The target is a lipocalin-like protein from Pedobacter.

Target sequence: MSYKLYMILLGFSLLFACKQSLRTEEIEGKWLYQKVEFLRQNPIIITEGEELKADEPYVVFEKSGKAKIVSSGKILSEGTFVLDGDIIRYEEVLPDGQKRAIPFLVKELNAQKLVFETMDQDTKRITAKKIKF

Starting minibinder: SLSERERARLERSLERLPVLREAFEEFRRANPELSEEELRAEFYEIALRYEYRGLSSAAEAAQQ

Predicted starting complex, target first:
């Protein structure tokens, strides 16, 4: 294999490996939870339907890099985020000023749907739909 | 205090989620002066943070 052909194949492989990095304009918005799955439970425990609708939980990702999680009109969590490949690196700021990292692995994203998993021991998969603010 | 709906919501979470039950018992032990009603009222937001925020154990959710 010629060196030039190898360099072309290598370049193509690098593009393929990096093509799925998230961009802020793709994640920006208000995302209403439709389903929460507790994946570490056996059987898997699912919260959806009327119970979830009554809570109206959602996450907001702002163009500024601010984020918040709201349920029943109350802020449950707020802070900032940065994007790292297919991970949303959420940094929660607690009332006392301490910060806590909560990474979300994005499983699916399009104009109307976001599916992400909390990257923790109790892995929760959240399916959300984009709503207009 | 919790509304009837909020109390039922919390009780259902405690029935379904062993980690949350364990966290509630720990919260009770740490707050022996609180009545059962007061414990539930204060624990309610901790439970929601566990369910909707992600991370980690409910104990970490209670660190607020």
């Amino acid at each position: 294999m010629s060196y030039k052909l190898y360099m072309i194949l290598l370049g193509f492989s690098l593009l393929f490996a990096c093509k799925q990095s998230l961009r802020t304009e793709e994640i920006e918005g208000k995302w209403l939870y439709q389903k929460v799955e507790f994946l570490r439970q056996n059987p898997i425990i699912i919260t959806e339907g009327e119970e979830l609708k009554a809570d109206e939980p959602y996450v907001v990702f702002e163009k500024s890099g601010k984020a918040k999680i709201v349920s029943s009109g109350k802020i449950l969590s707020e802070g900032t985020f940065v994007l790292d490949g297919d991970i949303i690196r959420y940094e929660e700021v607690l009332p006392d000023g301490q910060k806590r990292a909560i990474p979300f692995l994005v499983k699916e994203l399009n104009a109307q749907k976001l599916v992400f998993e909390t990257m923790d021991q109790d892995t929760k998969r959240i399916t959300a739909k984009k709503i207009k603010f | 205090s919790l509304s009837e709906r909020e109390r039922a919501r919390l009780e259902r979470s405690l029935e379904r989620l062993p980690v949350l039950r364990e966290a509630f018992e720990e919260f009770r032990r740490a707050n022996p002066e609180l009545s059962e009603e007061e414990l539930r009222a204060e624990f309610y937001e901790i439970a929601l943070r566990y369910e909707y925020r992600g991370l980690s154990s409910a104990a970490e959710a209670a660190q607020q």

All structures and outcomes here come from computation, and no affinity has been measured.

The first mutant combines R16D, L48F and Q64L, and it is expected to reduce affinity sharply. In the starting design, Arg16 on the binder's first helix hydrogen-bonds to the target's Thr47 and Ile46 backbone and forms a salt bridge with target Glu51. Binder Leu48 rests against target Leu76, while the terminal Gln64 hydrogen-bonds to target Glu92 and touches Leu94. The mutant cannot be placed reliably on the target. Putting aspartate near Glu51 could cause repulsion, but any of the replacements may contribute. The starting design remains the template, the best design so far.

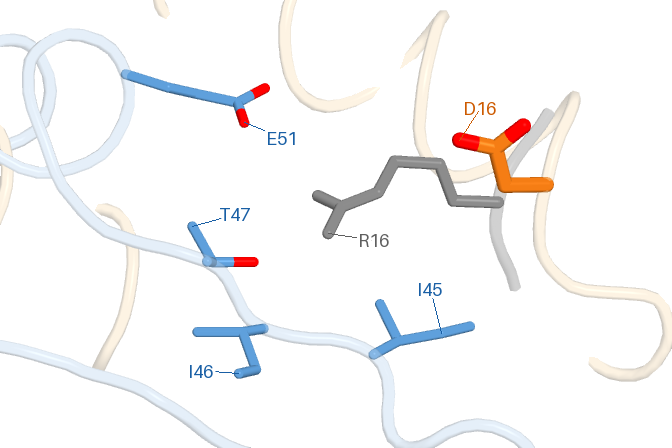
R16D overlaid on the template's pose, with the old side chain in gray, the new one in orange and target Ile45, Ile46, Thr47 and Glu51 in blue. Only one of the repeated predictions is pictured each time, with dashes for its possible hydrogen bonds; the description keeps to bonds found in a majority of the models.

E51S, in the binder's third helix, gives a predicted loss. The binder's own Glu51 lies against target Phe38, whereas serine only grazes Val36, Phe38 and Lys124. Glutamate's methylene groups can cover an aromatic ring, and serine is probably too short to do the same.

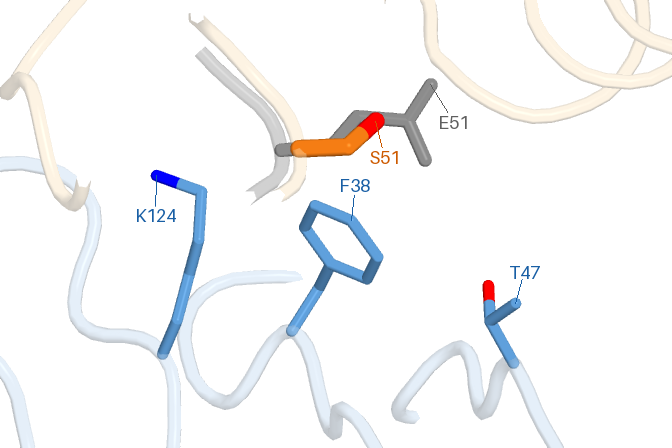
E51S with target Phe38, Thr47 and Lys124.

With G54A, the binder is much less likely to bind, by the model. Gly54 sits in the loop after the third helix, making only faint contact with target Ile102, Thr118, Asp120 and Lys124. The alanine mutant has no dependable bound structure. The contacts don't explain so large an effect, though the methyl may lack room, or the loop may need backbone angles that favor glycine.

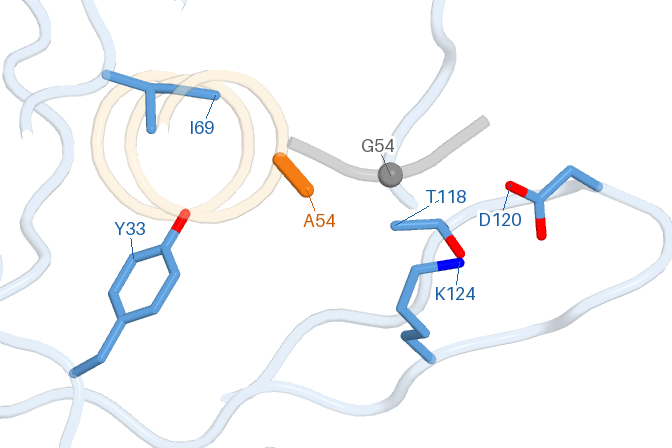
G54A overlaid on the template's pose, near target Tyr33, Ile69, Thr118, Asp120 and Lys124.

R9A brings a large predicted loss. Arg9, on the binder's first helix, lies along target Glu51 and forms salt bridges with both Glu51 and Asp55. Alanine has neither the reach nor the charge for this acidic patch, which likely explains why the model cannot settle on a complex.

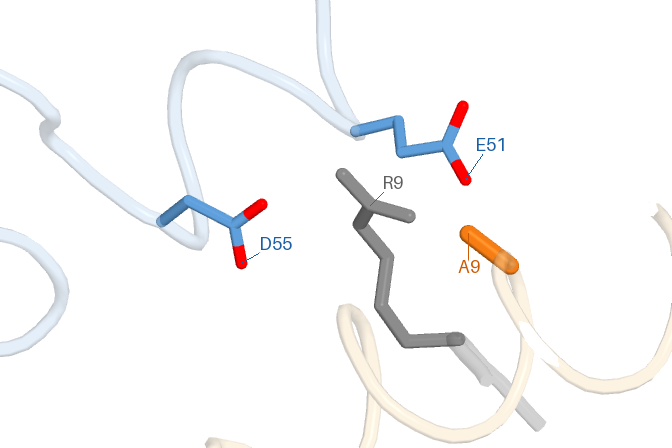
R9A overlaid on the template's pose, facing target Glu51 and Asp55.

One helical turn along, R12D is expected to reduce affinity greatly. Binder Arg12 also forms a salt bridge with target Glu51. Aspartate presumably turns that attraction into repulsion, and no convincing binding mode emerges.

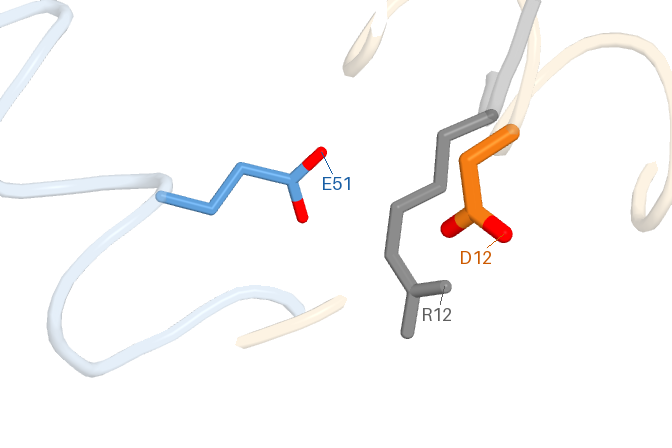
R12D overlaid on the template's pose, beside target Glu51.

R12P makes the design far less likely to bind, by the model. The salt bridge gives way to a glancing contact with target Glu51. Farther off, binder Arg53 loses its packing against target Glu92 and Ile102, and binder Leu55 also leaves Ile102. Proline lacks a backbone NH and disrupts helices, so a distorted first helix could account for these distant changes.

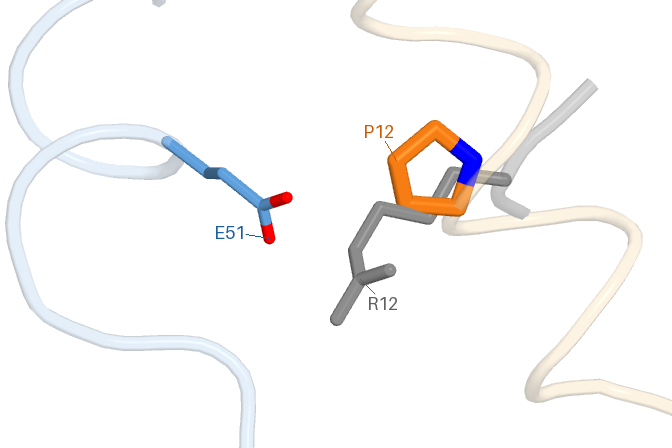
R12P beside target Glu51.

For R9E, the result is a large predicted loss. The binder arginine that paired with target Glu51 and Asp55 becomes another acid, and the mutant's placement is uncertain. Repulsion is plausible, but since alanine also fares badly, losing the arginine may be enough.

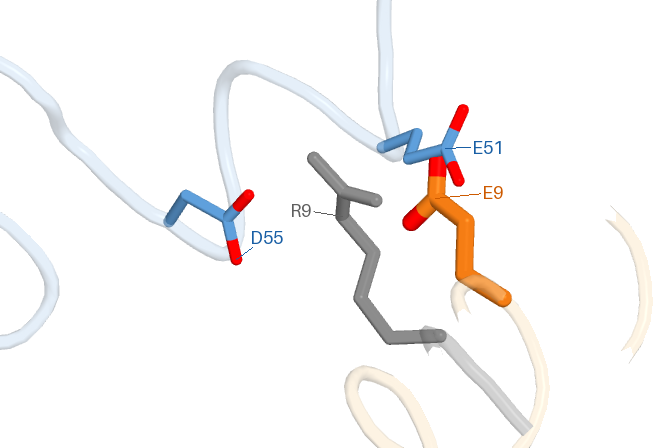
R9E overlaid on the template's pose, facing target Glu51 and Asp55.

R53G, in the loop after the binder's third helix, is expected to enhance affinity. Arg53 contacts target Ile69, Ser77, Glu92 and Ile102 and forms a salt bridge with Glu92, but it also sits close to the positive Arg100. Glycine just brushes the target's Ile69, Ile102, Phe104, Thr118 and Lys124. Binder Arg49 now takes over the Glu92 salt bridge and the backbone of binder Ala58 hydrogen-bonds to target Asp122, although binder Leu55 loses its packing with Ile102. Removing the bulky arginine may ease crowding and let its neighbors settle, so even a residue with many contacts can be worth replacing. This mutant becomes the template.

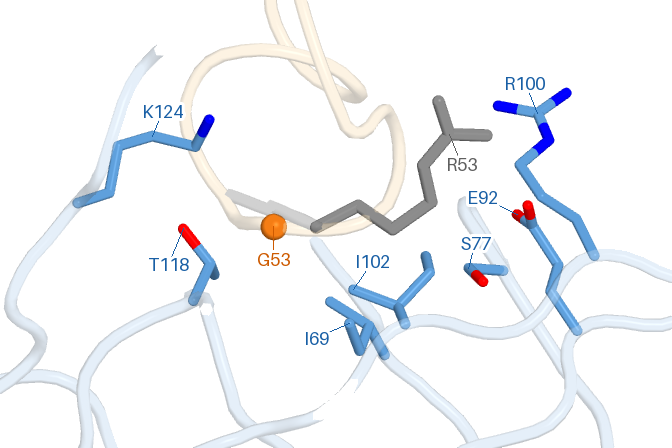
R53G among target Ile69, Ser77, Glu92, Arg100, Ile102, Thr118 and Lys124.

Together, R12N, V19A and R49K give a predicted gain. Binder Asn12 hydrogen-bonds to target Glu51 in place of the salt bridge, which suggests that a neutral donor can serve where aspartate and proline do not. Position 19, in the binder's second helix, stays peripheral: valine skims target Gln41 and alanine skims Asp122. In the third helix, Lys49 keeps arginine's contact with target Leu76, its salt bridge with Glu92 and its proximity to Arg100, but drops a hydrogen bond to the Leu76 backbone. Binder Glu60 also stops lying against Arg100. These contacts offer no clear reason for the gain, and no single replacement can be credited. All three are carried into the new template.

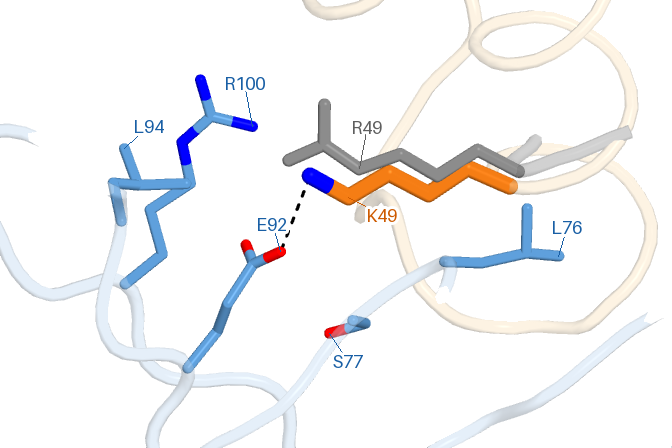
R49K with target Leu76, Ser77, Glu92, Leu94 and Arg100.

The mutant carrying R16L, A19S and S56R is much less likely to bind, by the model, and has no trustworthy docked structure. Leucine cannot reproduce binder Arg16's hydrogen bond to the target's Ile46 backbone or its salt bridge with Glu51. Binder Ala19 only skims target Asp122, and loop residue Ser56 lightly touches target Ala101, Ile102 and Asp120 through Asp122, where arginine may be too bulky. Both poorly performing combinations so far remove Arg16, but neither isolates it.

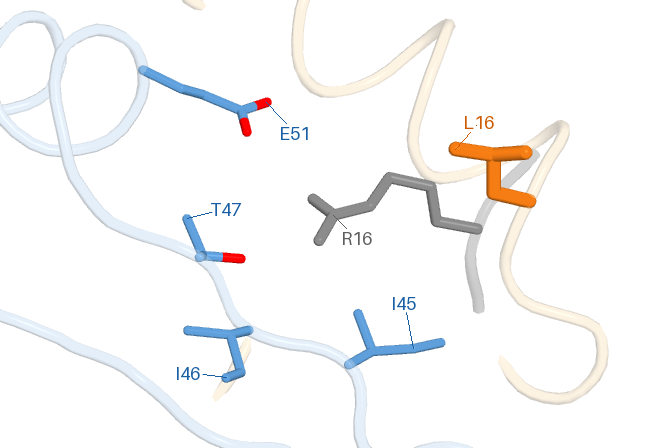
R16L overlaid on the template's pose, near target Ile45, Ile46, Thr47 and Glu51.

E45Q leaves predicted affinity essentially unchanged. Glu45, in the binder's third helix, forms a salt bridge with target Lys74, while glutamine makes only slight contact with Lys74 and Leu76. Binder Tyr52 gains contact with Leu76. Either this offsets the lost ion pair or the pair contributes little. The template keeps Glu45.

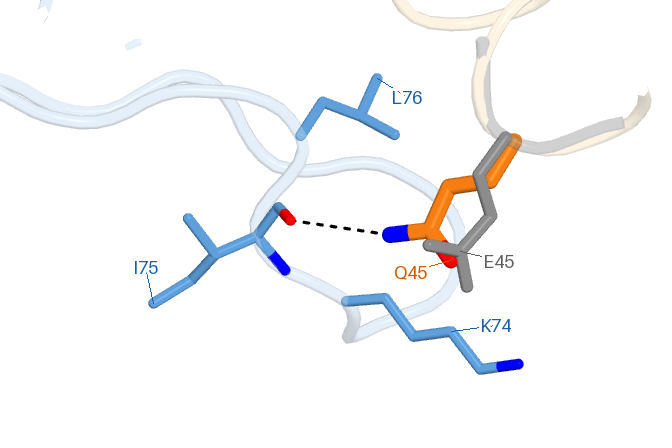
E45Q with target Lys74, Ile75 and Leu76.

Combining R16E, K49R and Y52N is expected to reduce affinity severely, and the model finds no credible complex. Glutamate at binder position 16 gives up the Ile46 backbone hydrogen bond and puts an acid near target Glu51. K49R restores a residue that earlier templates accommodate beside target Leu76, making it the least likely cause. Tyr52, at the end of the binder's third helix, nestles among target Tyr33, Val36, Leu52, Asp55, Pro57 and Ser71. It hydrogen-bonds to Asp55 and, through a backbone interaction, to Tyr33. Asparagine would fill much less of that site, but this mutant cannot separate the effects.

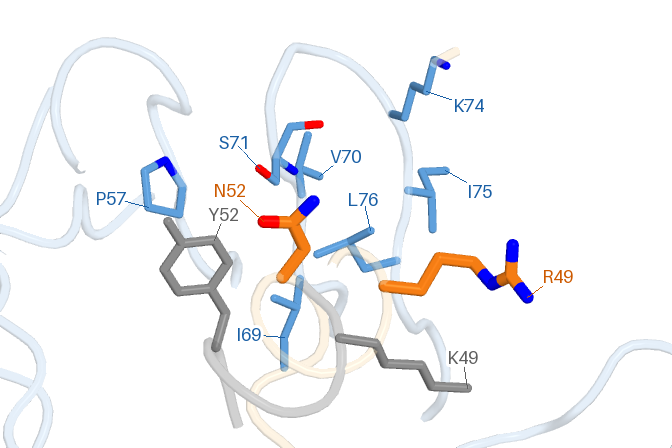
Y52N and K49R overlaid on the template's pose, with target Pro57, Ile69, Val70, Ser71, Lys74, Ile75 and Leu76.

Y52G on its own is a large predicted loss. It removes the binder's ring from the site around target Tyr33, Val36 and Pro57, along with the side chain that hydrogen-bonds to Asp55. The mutant has no well-defined position on the target, consistent with Tyr52 acting as an anchor, although glycine could also loosen the helix.

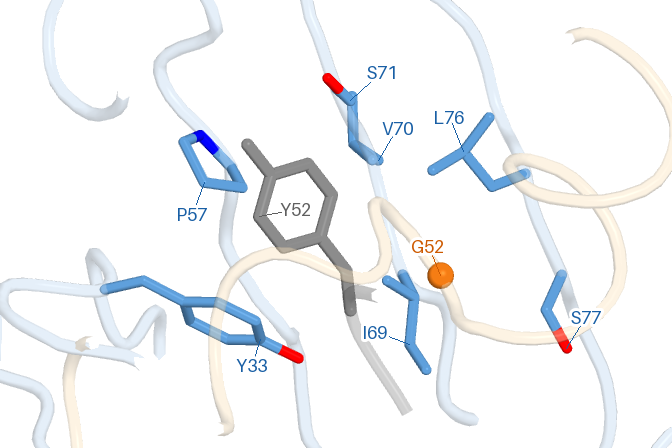
Y52G overlaid on the template's pose, among target Tyr33, Pro57, Ile69, Val70, Ser71, Leu76 and Ser77.

K49V makes the binder less likely to bind, by the model. Valine still touches target Leu76 and avoids lysine's like-charge approach to Arg100, but it loses the Glu92 salt bridge. Binder Tyr50 also loses its hydrogen bond to target Asp122. New contacts from binder Arg16, Tyr52 and Leu55 to target Thr47, Leu76 and Arg100, respectively, apparently don't compensate. The position seems to suit a long, basic side chain that can both cover Leu76 and reach Glu92.

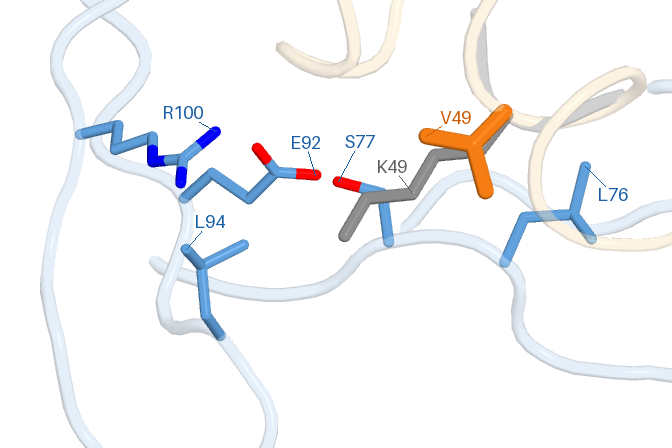
K49V with target Leu76, Ser77, Glu92, Leu94 and Arg100.

In the binder's loop, L55A is expected to enhance affinity. In the template, Leu55 only grazes target Arg100, Ile102, Asp120 and Lys124, and alanine keeps similarly light contact with all but Arg100. Binder Glu60 now lies against Arg100 and makes a backbone hydrogen bond with it, while binder Arg5 meets target Ala54. In exchange, binder Tyr52 loses contact with target Leu52, and binder Ala58 loses its hydrogen bond to Asp122. The smaller side chain may give the fourth helix room to approach Arg100. Ala55 joins the template.

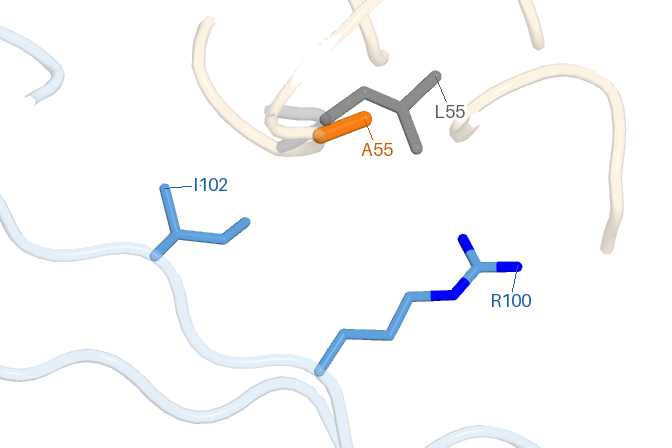
L55A near target Arg100 and Ile102.

Y52N, now made alone, produces a large predicted loss, with no reliable bound arrangement. In this template, binder Tyr52 contacts target Tyr33, Val36, Asp55, Pro57, Ser71 and Leu76. Asparagine can form hydrogen bonds, but it probably can neither fill that space nor reach Asp55 as tyrosine does. Together with the glycine result, this points to a need for the large ring.

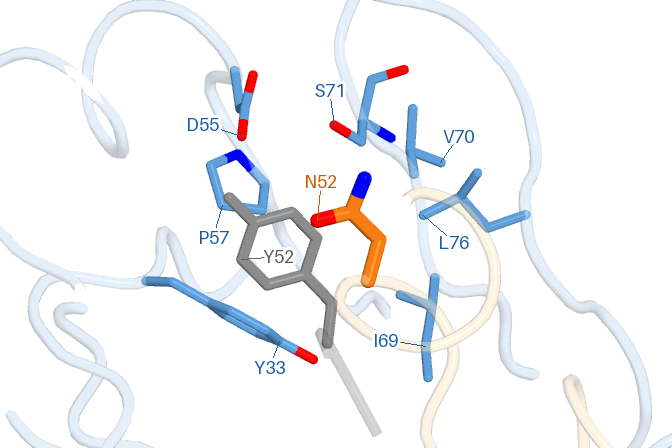
Y52N overlaid on the template's pose, among target Tyr33, Asp55, Pro57, Ile69, Val70, Ser71 and Leu76.

R9V is expected to reduce affinity substantially. Valine cannot replace binder Arg9's salt bridges with target Glu51 and Asp55, and the modelled complex is again uncertain. Alanine, glutamate and valine all fare poorly here, suggesting that the site needs a long, positively charged side chain.

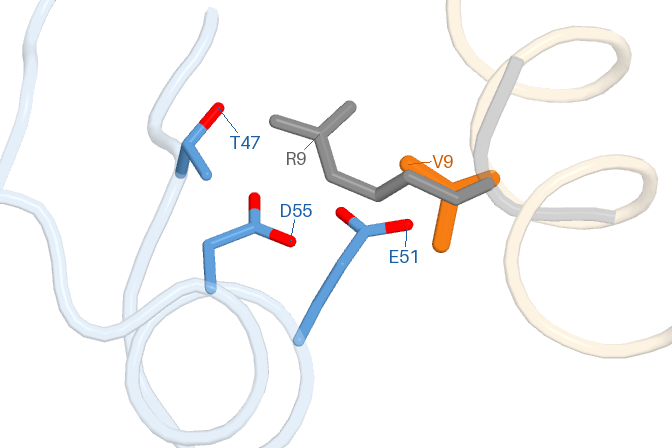
R9V overlaid on the template's pose, near target Thr47, Glu51 and Asp55.

The best design overall carries R12N, V19A, R49K, R53G and L55A. By the model, it is far more likely to bind than the starting design, and its interface is predicted with confidence.

Final sequence: SLSERERARLENSLERLPALREAFEEFRRANPELSEEELRAEFYEIALKYEYGGASSAAEAAQQ

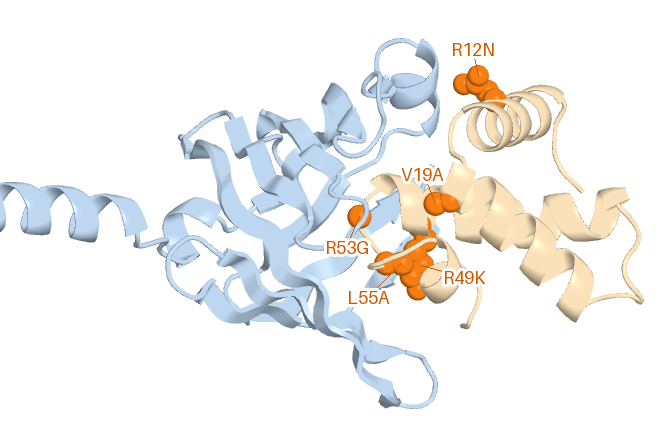
The final complex, with the target in pale blue, the binder in pale orange and the side chains that differ from the start as orange spheres.

For this target, the predictions most clearly favor binder Arg9 facing the acidic Glu51 and Asp55, and binder Tyr52 filling the site around target Tyr33, Val36 and Pro57. They also favor a hydrogen-bond donor at binder position 12, lysine or arginine at 49 to span target Leu76 and Glu92, and glutamate over serine at binder position 51 to cover target Phe38. In the binder's loop, small residues do best: glycine at 53 and 54, and alanine at 55.

Binder Arg16 by the target's Ile46 backbone looks worth keeping, though it is only ever replaced in combinations. Binder Leu17 and Tyr50 at target Phe38, Arg5 at target Asp55 and Glu60 at target Arg100 also support the final interface, but none is tested directly. The charge at binder position 45 appears optional. The predictions argue against acids facing the target's Glu51 and Asp55, proline at binder position 12, shrinking Arg9 or Tyr52, and adding bulk to the loop at 53 to 55.